Biochemist: An isoleucine in a loop of our target, a phage tail assembly protein from Pseudomonadota, sits cradled against the starting nanobody.

The target sequence is: MNLNDNNDPGVIDVTPKPSSAPNNAAGEVTLDTPVQRGSQTITKVVVRKPRSGELRGTSLSALMQMDVIALTMVLPRVTVPTLTKPEIEALEPSDLAQLGAEMVNFLLPSADRIPASQST

The starting nanobody is: EVQLLESGGGEVQPGGSLRLSCAASGFTGSFVGMSWYRQAPGKQREWVSVIFNGGVTRYAESVKGRFTISRDNAKNTLYLQMSSLRAEDTAVYYCAKVTVDDDELFKYWGQGTLVTVKP

This is the structural model for those sequences.
């Protein structure tokens, strides 16, 4: 990783860096409780737009209500990095809800989707 | 029978605050989310904020940190607390609700409430 900004020779910046505000892209969730995977720590997860086949095994109604079984079935298919079913089952409820909200947003009719305003 | 009734709009000075309310009644189906949208004169309607089933909130970048969406489940009422208001926040604000029933999504709109931030 790069040097932190407080360590720049010849440049003094007393204002907090933008990293103190969320830098989340569209569909990106910063987990309150990171997922541990051996020596890796996963702190950010992107929910991608699902294709219809990726919803198999559940219903639109269950996903839109954030049913835990439905989310556990679909999220492994649409998360980057891919989260496994056991990892999703171990998430804190607030983290699961955040991932579910990104999923629900992609399932809304296109006129109703929340734009990815910060990614431009 | 299904109703969304907005209230709380009015005239306010720059830097001021307003609280919008949206009372929902007569709905069937399962709750998905409730949102605020706004439409300034001569512009297209734009999304402002959403609260999903499960309580997750999201905001348009232009209002983040200044507006707070909330919902009183017992009263079936959506709120938008607006602070640090600017001239560009002048618009008609609309409440919207999304439900799901038998794998179909339904979206409902209120009639709107006018917010004017006077120069």
């Amino acid at each position: 990783m790069n040097l932190n900004d407080n360590n720049d020779p010849g440049v003094i910046d007393v204002t907090p860096k933008p990293s103190s505000a969320p830098n989340n892209a569209a569909g990106e969730v910063t987990l309150d409780t990171p997922v541990q995977r051996g020596s890796q720590t996963i702190t950010k997860v992107v929910v991608r737009k699902p294709r219809s086949g990726e919803l198999r095994g559940t219903s639109l109604s269950a996903l839109m209500q954030m049913d835990v079984i439905a989310l556990t079935m679909v999220l492994p298919r649409v998360t980057v990095p891919t989260l496994t079913k056991p990892e999703i089952e171990a998430l804190e409820p607030s983290d699961l809800a955040q991932l579910g909200a990104e999923m629900v947003n992609f399932l809304l009719p296109s006129a109703d989707r929340i734009p990815a305003s910060q990614s431009t | 029978e299904v109703q969304l009734l907005e209230s709380g709009g009015g005239e306010v000075q720059p830097g001021g605050s307003l609280r919008l309310s949206c009372a929902a009644s007569g709905f069937t189906g399962s709750f998905v989310g409730m949102s605020w949208y706004r439409q300034a004169p001569g512009k297209q309607r734009e999304w402002v904020s959403v609260i999903f089933n499960g309580g997750v909130t999201r905001y348009a970048e232009s209002v983040k940190g200044r507006f707070t969406i909330s919902r009183d489940n017992a009263k079936n009422t959506l709120y938008l607390q607006m602070s640090s208001l600017r001239a560009e926040d002048t618009a008609v604000y609309y409440c919207a609700k999304v439900t799901v029933d038998d794998d179909e999504l339904f979206k409902y709109w209120g009639q709107g409430t006018l917010v004017t931030v006077k120069p």

How do they meet?

Structural biologist: That residue, Ile114, lies against the binder's framework and CDR2. CDR2 also covers the target's helical stretch from Ala97 to Val104, while CDR1 and CDR3 gather around target Met64. Numbering is sequential along each chain, with no antibody scheme. All structures and binding effects here are model predictions, and experiments might show otherwise.

Biochemist: What does the mutation D103E do in CDR3?

Structural biologist: Predicted affinity falls sharply. Binder Asp103 touches target Leu60 and hydrogen-bonds to the Ser61 backbone, whereas the glutamate design has no reliable placement. The charge is unchanged, so the extra length is probably the difficulty.

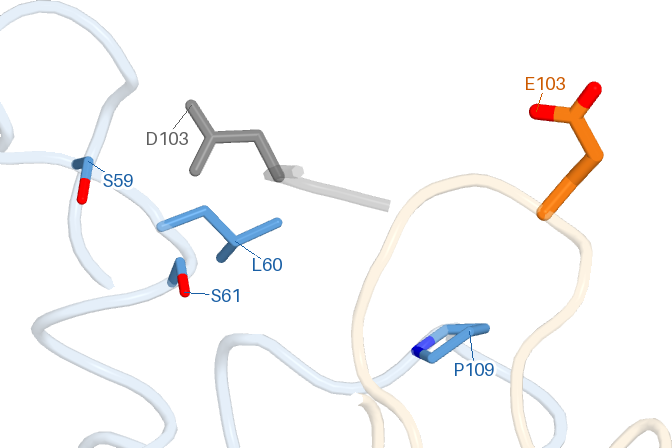
D103E near target Leu60 and Ser61, with the old side chain gray, the new one orange and target residues blue. Here and below, any dashes link polar atoms that lie close in one sampled model; the text counts only contacts that most of the models share.

Biochemist: And R58M, in CDR2?

Structural biologist: It is strongly disfavored by the calculation. Binder Arg58 forms a salt bridge with target Glu102 and leans on Ile114. Methionine is long but uncharged, and no convincing complex emerges, suggesting that the charge pair matters.

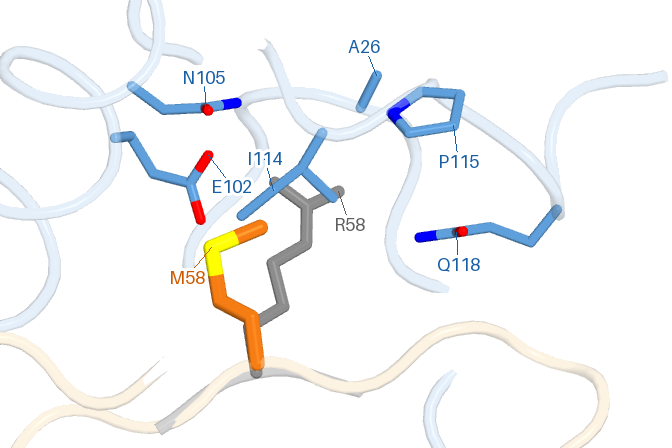
R58M with target Glu102, Asn105 and Ile114.

Biochemist: How does S30N fare in CDR1?

Structural biologist: Predicted affinity is about the same, so the start remains the running best. Asparagine still touches target Gln65 but loses serine's hydrogen bond to it. Binder Arg58 gains one to target Gln98, perhaps compensating.

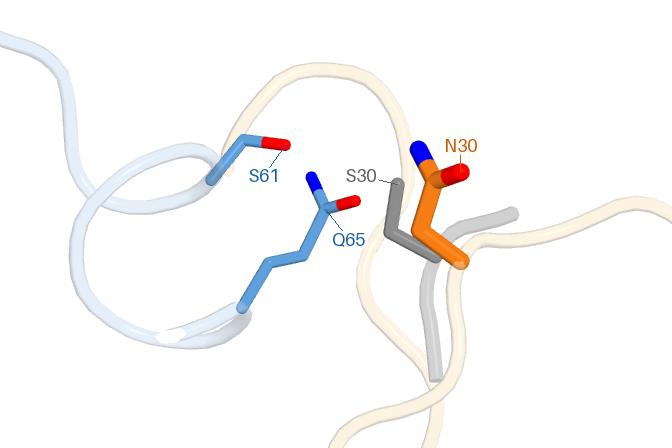
S30N beside target Ser61 and Gln65.

Biochemist: What about D103V?

Structural biologist: That design is much less likely to bind, by the model, and its position on the target is uncertain. Valine's side chain cannot accept the hydrogen bond from the target Ser61 backbone. Together with glutamate, it suggests that both polarity and reach count here.

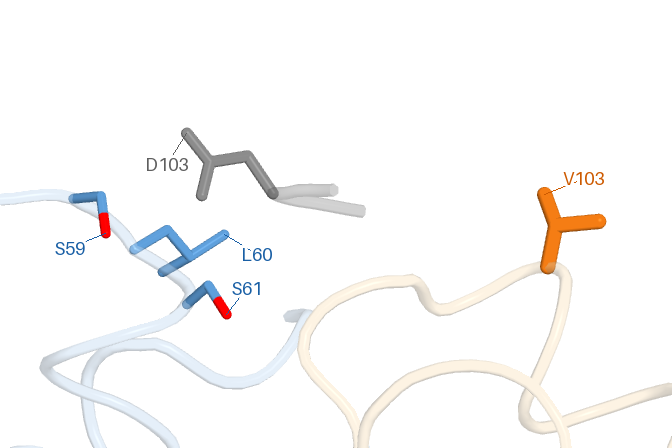
D103V with target Ser59, Leu60 and Ser61.

Biochemist: What happens with V56N in CDR2?

Structural biologist: Predicted affinity is far lower. Binder Val56 rests against Ala97, Gln98 and Ala101 on the target helix, while asparagine yields no dependable pose. A polar amide probably gets little return for shedding water against those alanines.

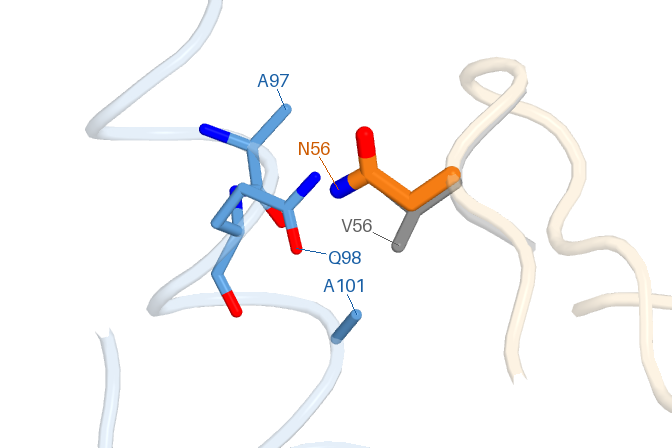
V56N facing target Ala97, Gln98 and Ala101.

Biochemist: And G33Y, in CDR1?

Structural biologist: Predicted affinity rises greatly, making this the running best. Glycine has no lasting target contact, but tyrosine reaches target Leu108 and Ile114 and hydrogen-bonds to the Asp112 backbone. Its ring plausibly fills empty hydrophobic space while offering a polar tip. The binder also shifts: its Asp103 gains hydrogen bonds to target Ser61, and its Arg58 leaves target Ile114 and bonds to Gln98. Some benefit may therefore be indirect.

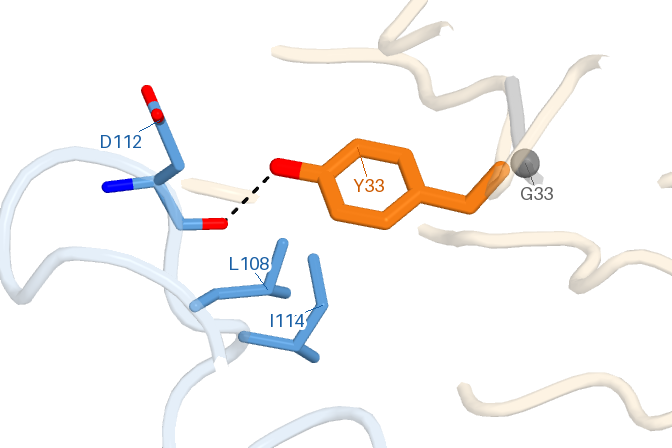
G33Y among target Leu108, Asp112 and Ile114.

Biochemist: With Tyr33 carried forward, what does F52L do in CDR2?

Structural biologist: It is predicted to impair binding severely. Binder Phe52 spans target Ala101, Val104 and Ile114, but leucine keeps only Ala101. The pose moves, and binder Tyr33 also loses Ile114. The smaller side chain seems to loosen a shared hydrophobic cluster.

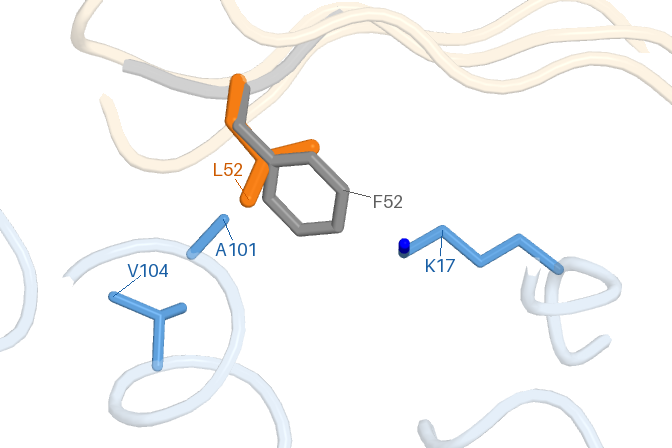
F52L near target Ala101 and Val104.

Biochemist: How about V100F in CDR3?

Structural biologist: Predicted affinity hardly changes, and valine stays. Phenylalanine keeps valine's contacts with target Ser61 and Met64 and adds Leu60. As the pose adjusts, however, binder Ser30, Phe52 and Asp103 lose their packing against target Gln65, Val104 and Leu60, respectively, which may cancel the gain.

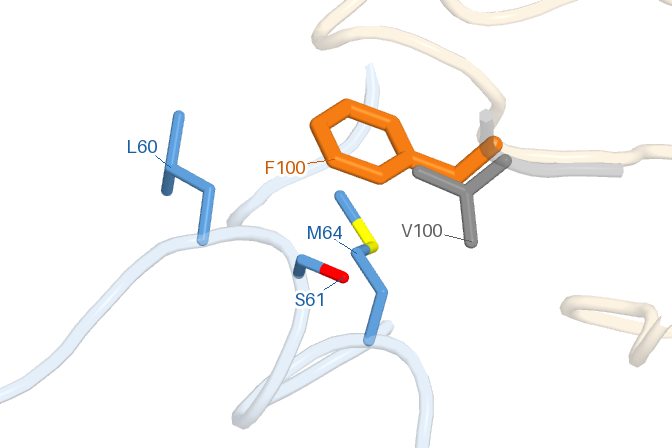
V100F with target Leu60, Ser61 and Met64.

Biochemist: What comes of G54L in CDR2?

Structural biologist: It is predicted to improve binding, and joins Tyr33 in the running best. Where glycine makes no consistent contact, leucine meets target Met66 and Ala97, probably extending the buried nonpolar surface. The binder resettles too, bringing its Asn53 against target Met66 and its framework Lys64 against target Thr120.

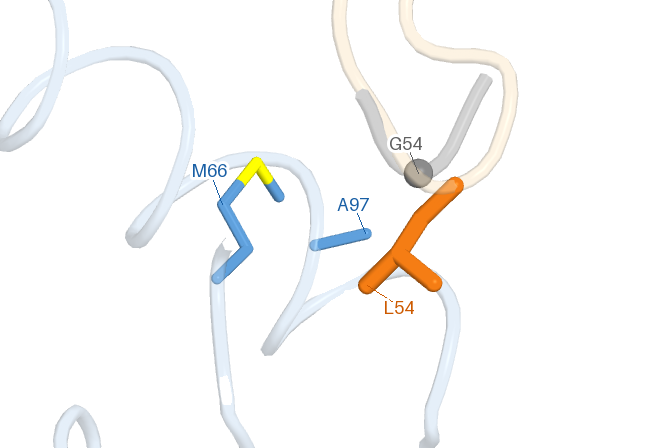
G54L beside target Met66 and Ala97.

Biochemist: On that background, what does F31P do in CDR1?

Structural biologist: Predicted affinity is lower. Both residues merely graze target Met64 and Gln65, so direct contacts explain little. Proline may reshape the loop: in the altered pose, binder Asn53 trades target Met66 for a hydrogen bond to the Gln65 backbone, and binder Lys64 leaves target Thr120.

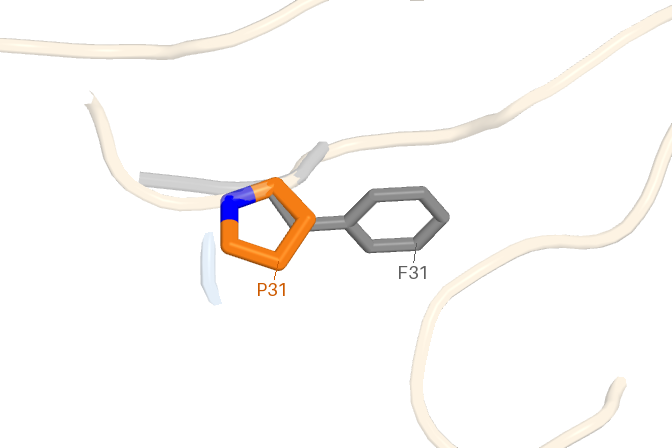
F31P, with no target residue close enough to be drawn.

Biochemist: And F52S?

Structural biologist: The calculation heavily disfavors it. In the running best, binder Phe52 covers target Ala101 and Val104. With serine the model finds no trustworthy arrangement, presumably because such a small polar group leaves that nonpolar patch uncovered.

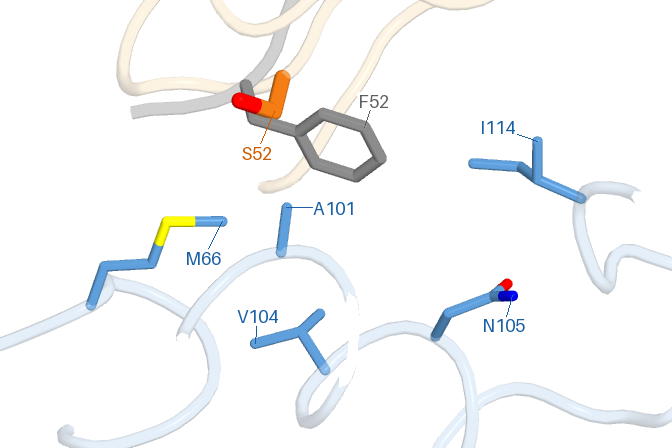
F52S with target Met66, Ala101, Val104 and Ile114.

Biochemist: What is the result for R58H?

Structural biologist: Predicted affinity falls steeply. Binder Arg58 pairs with target Glu102, hydrogen-bonds to Gln98 and touches Ser117, whereas histidine only brushes Glu102. Shorter and mostly neutral, it seems unable to replace the salt bridge. The pose changes as well, separating binder Asn53 from target Met66 and binder Lys64 from target Thr120.

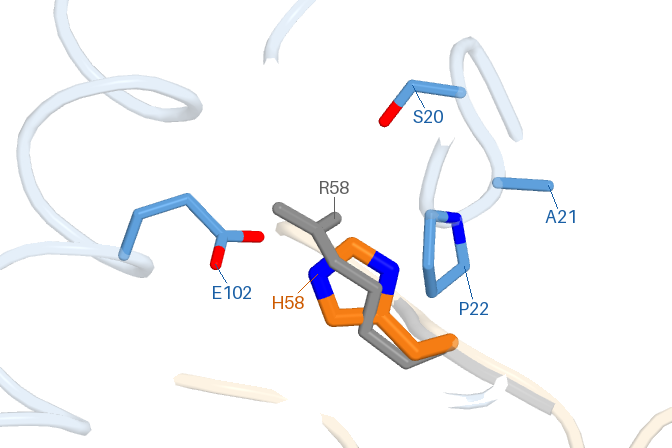
R58H near target Ser20, Ala21, Pro22 and Glu102.

Biochemist: How does F52E compare with the running best?

Structural biologist: By the model, it is far less likely to bind. The ring that covers target Ala101 and Val104 is gone, and no clear binding mode remains. Burying a carboxylate there is probably costly, especially near the target's acidic Glu102.

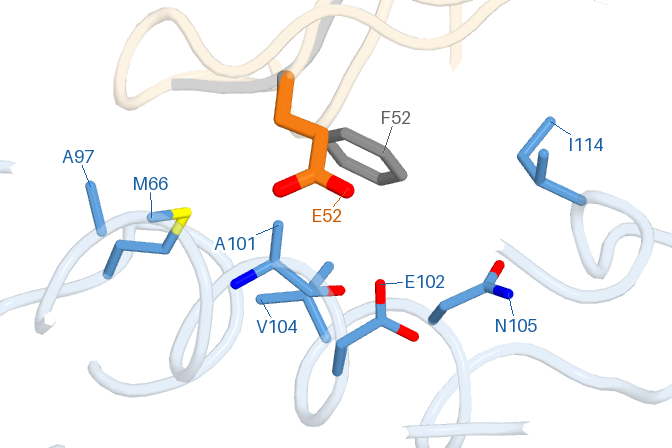
F52E with target Ala101, Glu102 and Val104.

Biochemist: What about V56F?

Structural biologist: Predicted affinity is much lower. Phenylalanine meets the same target residues as valine, Ala97, Gln98 and Ala101, but the binder is displaced. Its Phe52 swaps target Val104 for Met66, its Asn53 loses Met66, and its Arg58 loses the hydrogen bond to Gln98. The added bulk appears to disturb its neighbors, so hydrophobicity alone seems insufficient here.

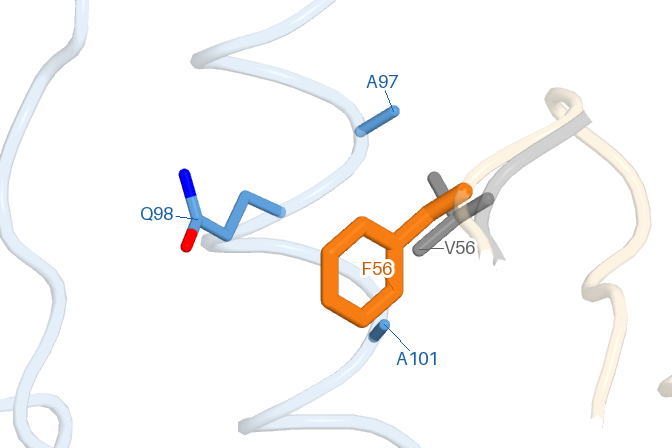
V56F facing target Ala97, Gln98 and Ala101.

Biochemist: And R58D?

Structural biologist: This mutation is predicted to impair binding greatly. Aspartate gives up arginine's links to target Gln98 and Glu102 and only skims Ser117 and Gln118 in a shifted pose. Repulsion from Glu102 may contribute, but methionine and histidine also fare badly, so the likely common cause is losing a long, positive side chain.

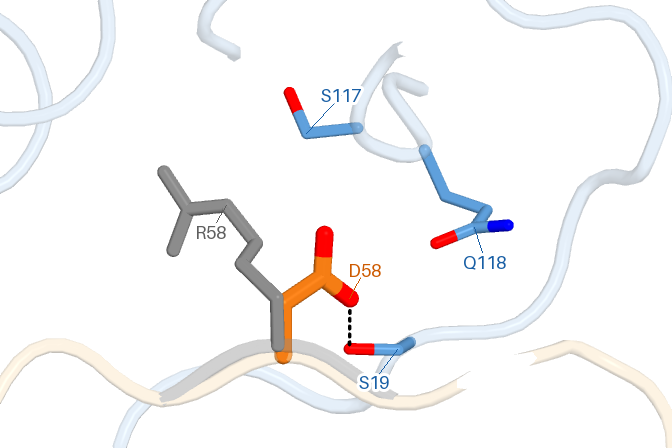
R58D near target Ser19, Ser117 and Gln118.

Biochemist: What does Y59H do, next door in CDR2?

Structural biologist: Predicted affinity is essentially unchanged, and the running best keeps tyrosine. Binder Tyr59 has no persistent target contact, and histidine scarcely reaches target Ser117, consistent with a position at the rim of the interface.

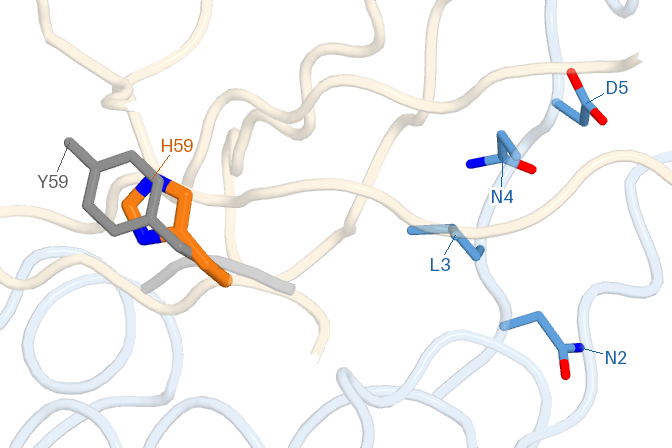
Y59H with target Asn2, Leu3, Asn4 and Asp5.

Biochemist: How does F52L fare now that the binder carries Leu54?

Structural biologist: It is disfavored by the calculation, though less severely than before. Leucine loses target Ala101, keeps Val104 and picks up Met66 and Ile114, while the accompanying shift takes binder Lys64 off target Thr120. This background may accommodate leucine better, but the broad aromatic ring still seems the closer fit.

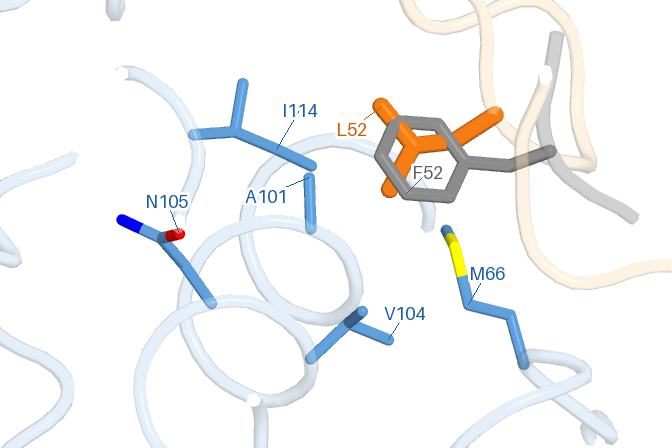
F52L among target Met66, Ala101, Val104 and Ile114.

Biochemist: And N53F, in CDR2?

Structural biologist: Predicted affinity falls a long way. Binder Asn53 lies against target Met66, but phenylalanine makes only glancing contact with Gln65, and binder Phe52 meets Met66 as the pose moves. The new ring apparently finds no pocket, though the contacts don't fully explain so large a drop.

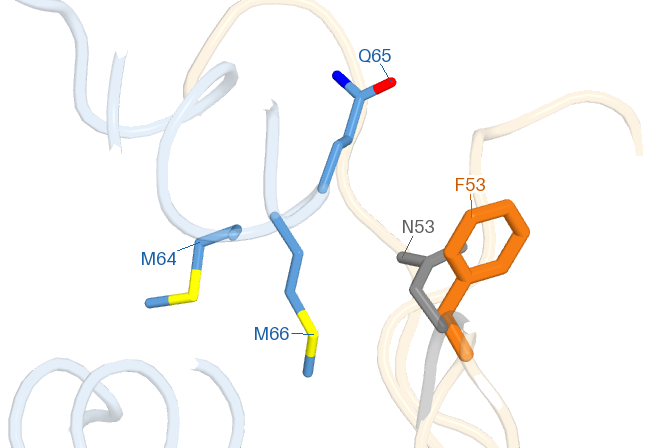
N53F beside target Met64, Gln65 and Met66.

Biochemist: Which design comes out best overall?

Structural biologist: It is G33Y+G54L, with a confidently modelled interface and much higher predicted affinity than the start.

Its sequence is: EVQLLESGGGEVQPGGSLRLSCAASGFTGSFVYMSWYRQAPGKQREWVSVIFNLGVTRYAESVKGRFTISRDNAKNTLYLQMSSLRAEDTAVYYCAKVTVDDDELFKYWGQGTLVTVKP

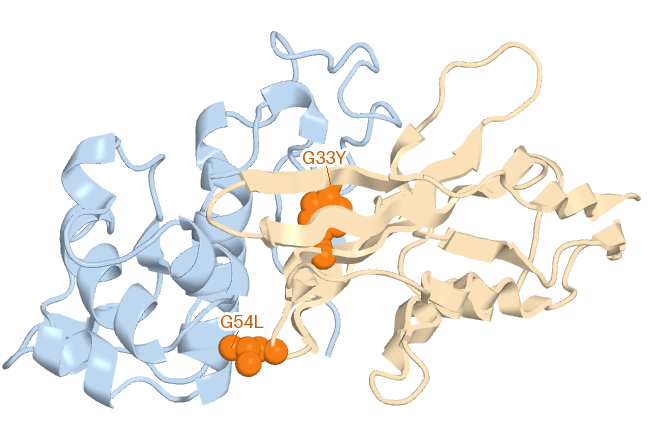
The whole final complex, with the target pale blue, the binder pale orange and the G33Y+G54L side chains as orange spheres.

Biochemist: So what does this target want from a binder?

Structural biologist: The predictions favor well-fitted nonpolar packing flanked by specific polar anchors. On the binder, that means tyrosine at 33 to reach target Leu108, Ile114 and the Asp112 backbone, and leucine at 54 for target Met66 and Ala97. Against the target helix around Ala101, they favor an aromatic ring at binder position 52 and a compact hydrophobic residue at 56. The preferred anchors are the binder's long, positive Arg58 for target Glu102 and Gln98, and its short, acidic Asp103 for target Ser61.

Binder Val32 and Leu105 also cover target Met64, binder Trp47 and Val50 hold target Ile114, and binder Lys107 pairs with target Asp112, though no mutation tests these. Binder positions 30, 59 and 100 tolerate the substitutions tried without predicted gain. The calculations argue against proline at 31, smaller or polar residues at 52, a bulky ring at 53 or 56, a polar amide at 56, removing the positive charge at 58, and a longer or nonpolar side chain at 103.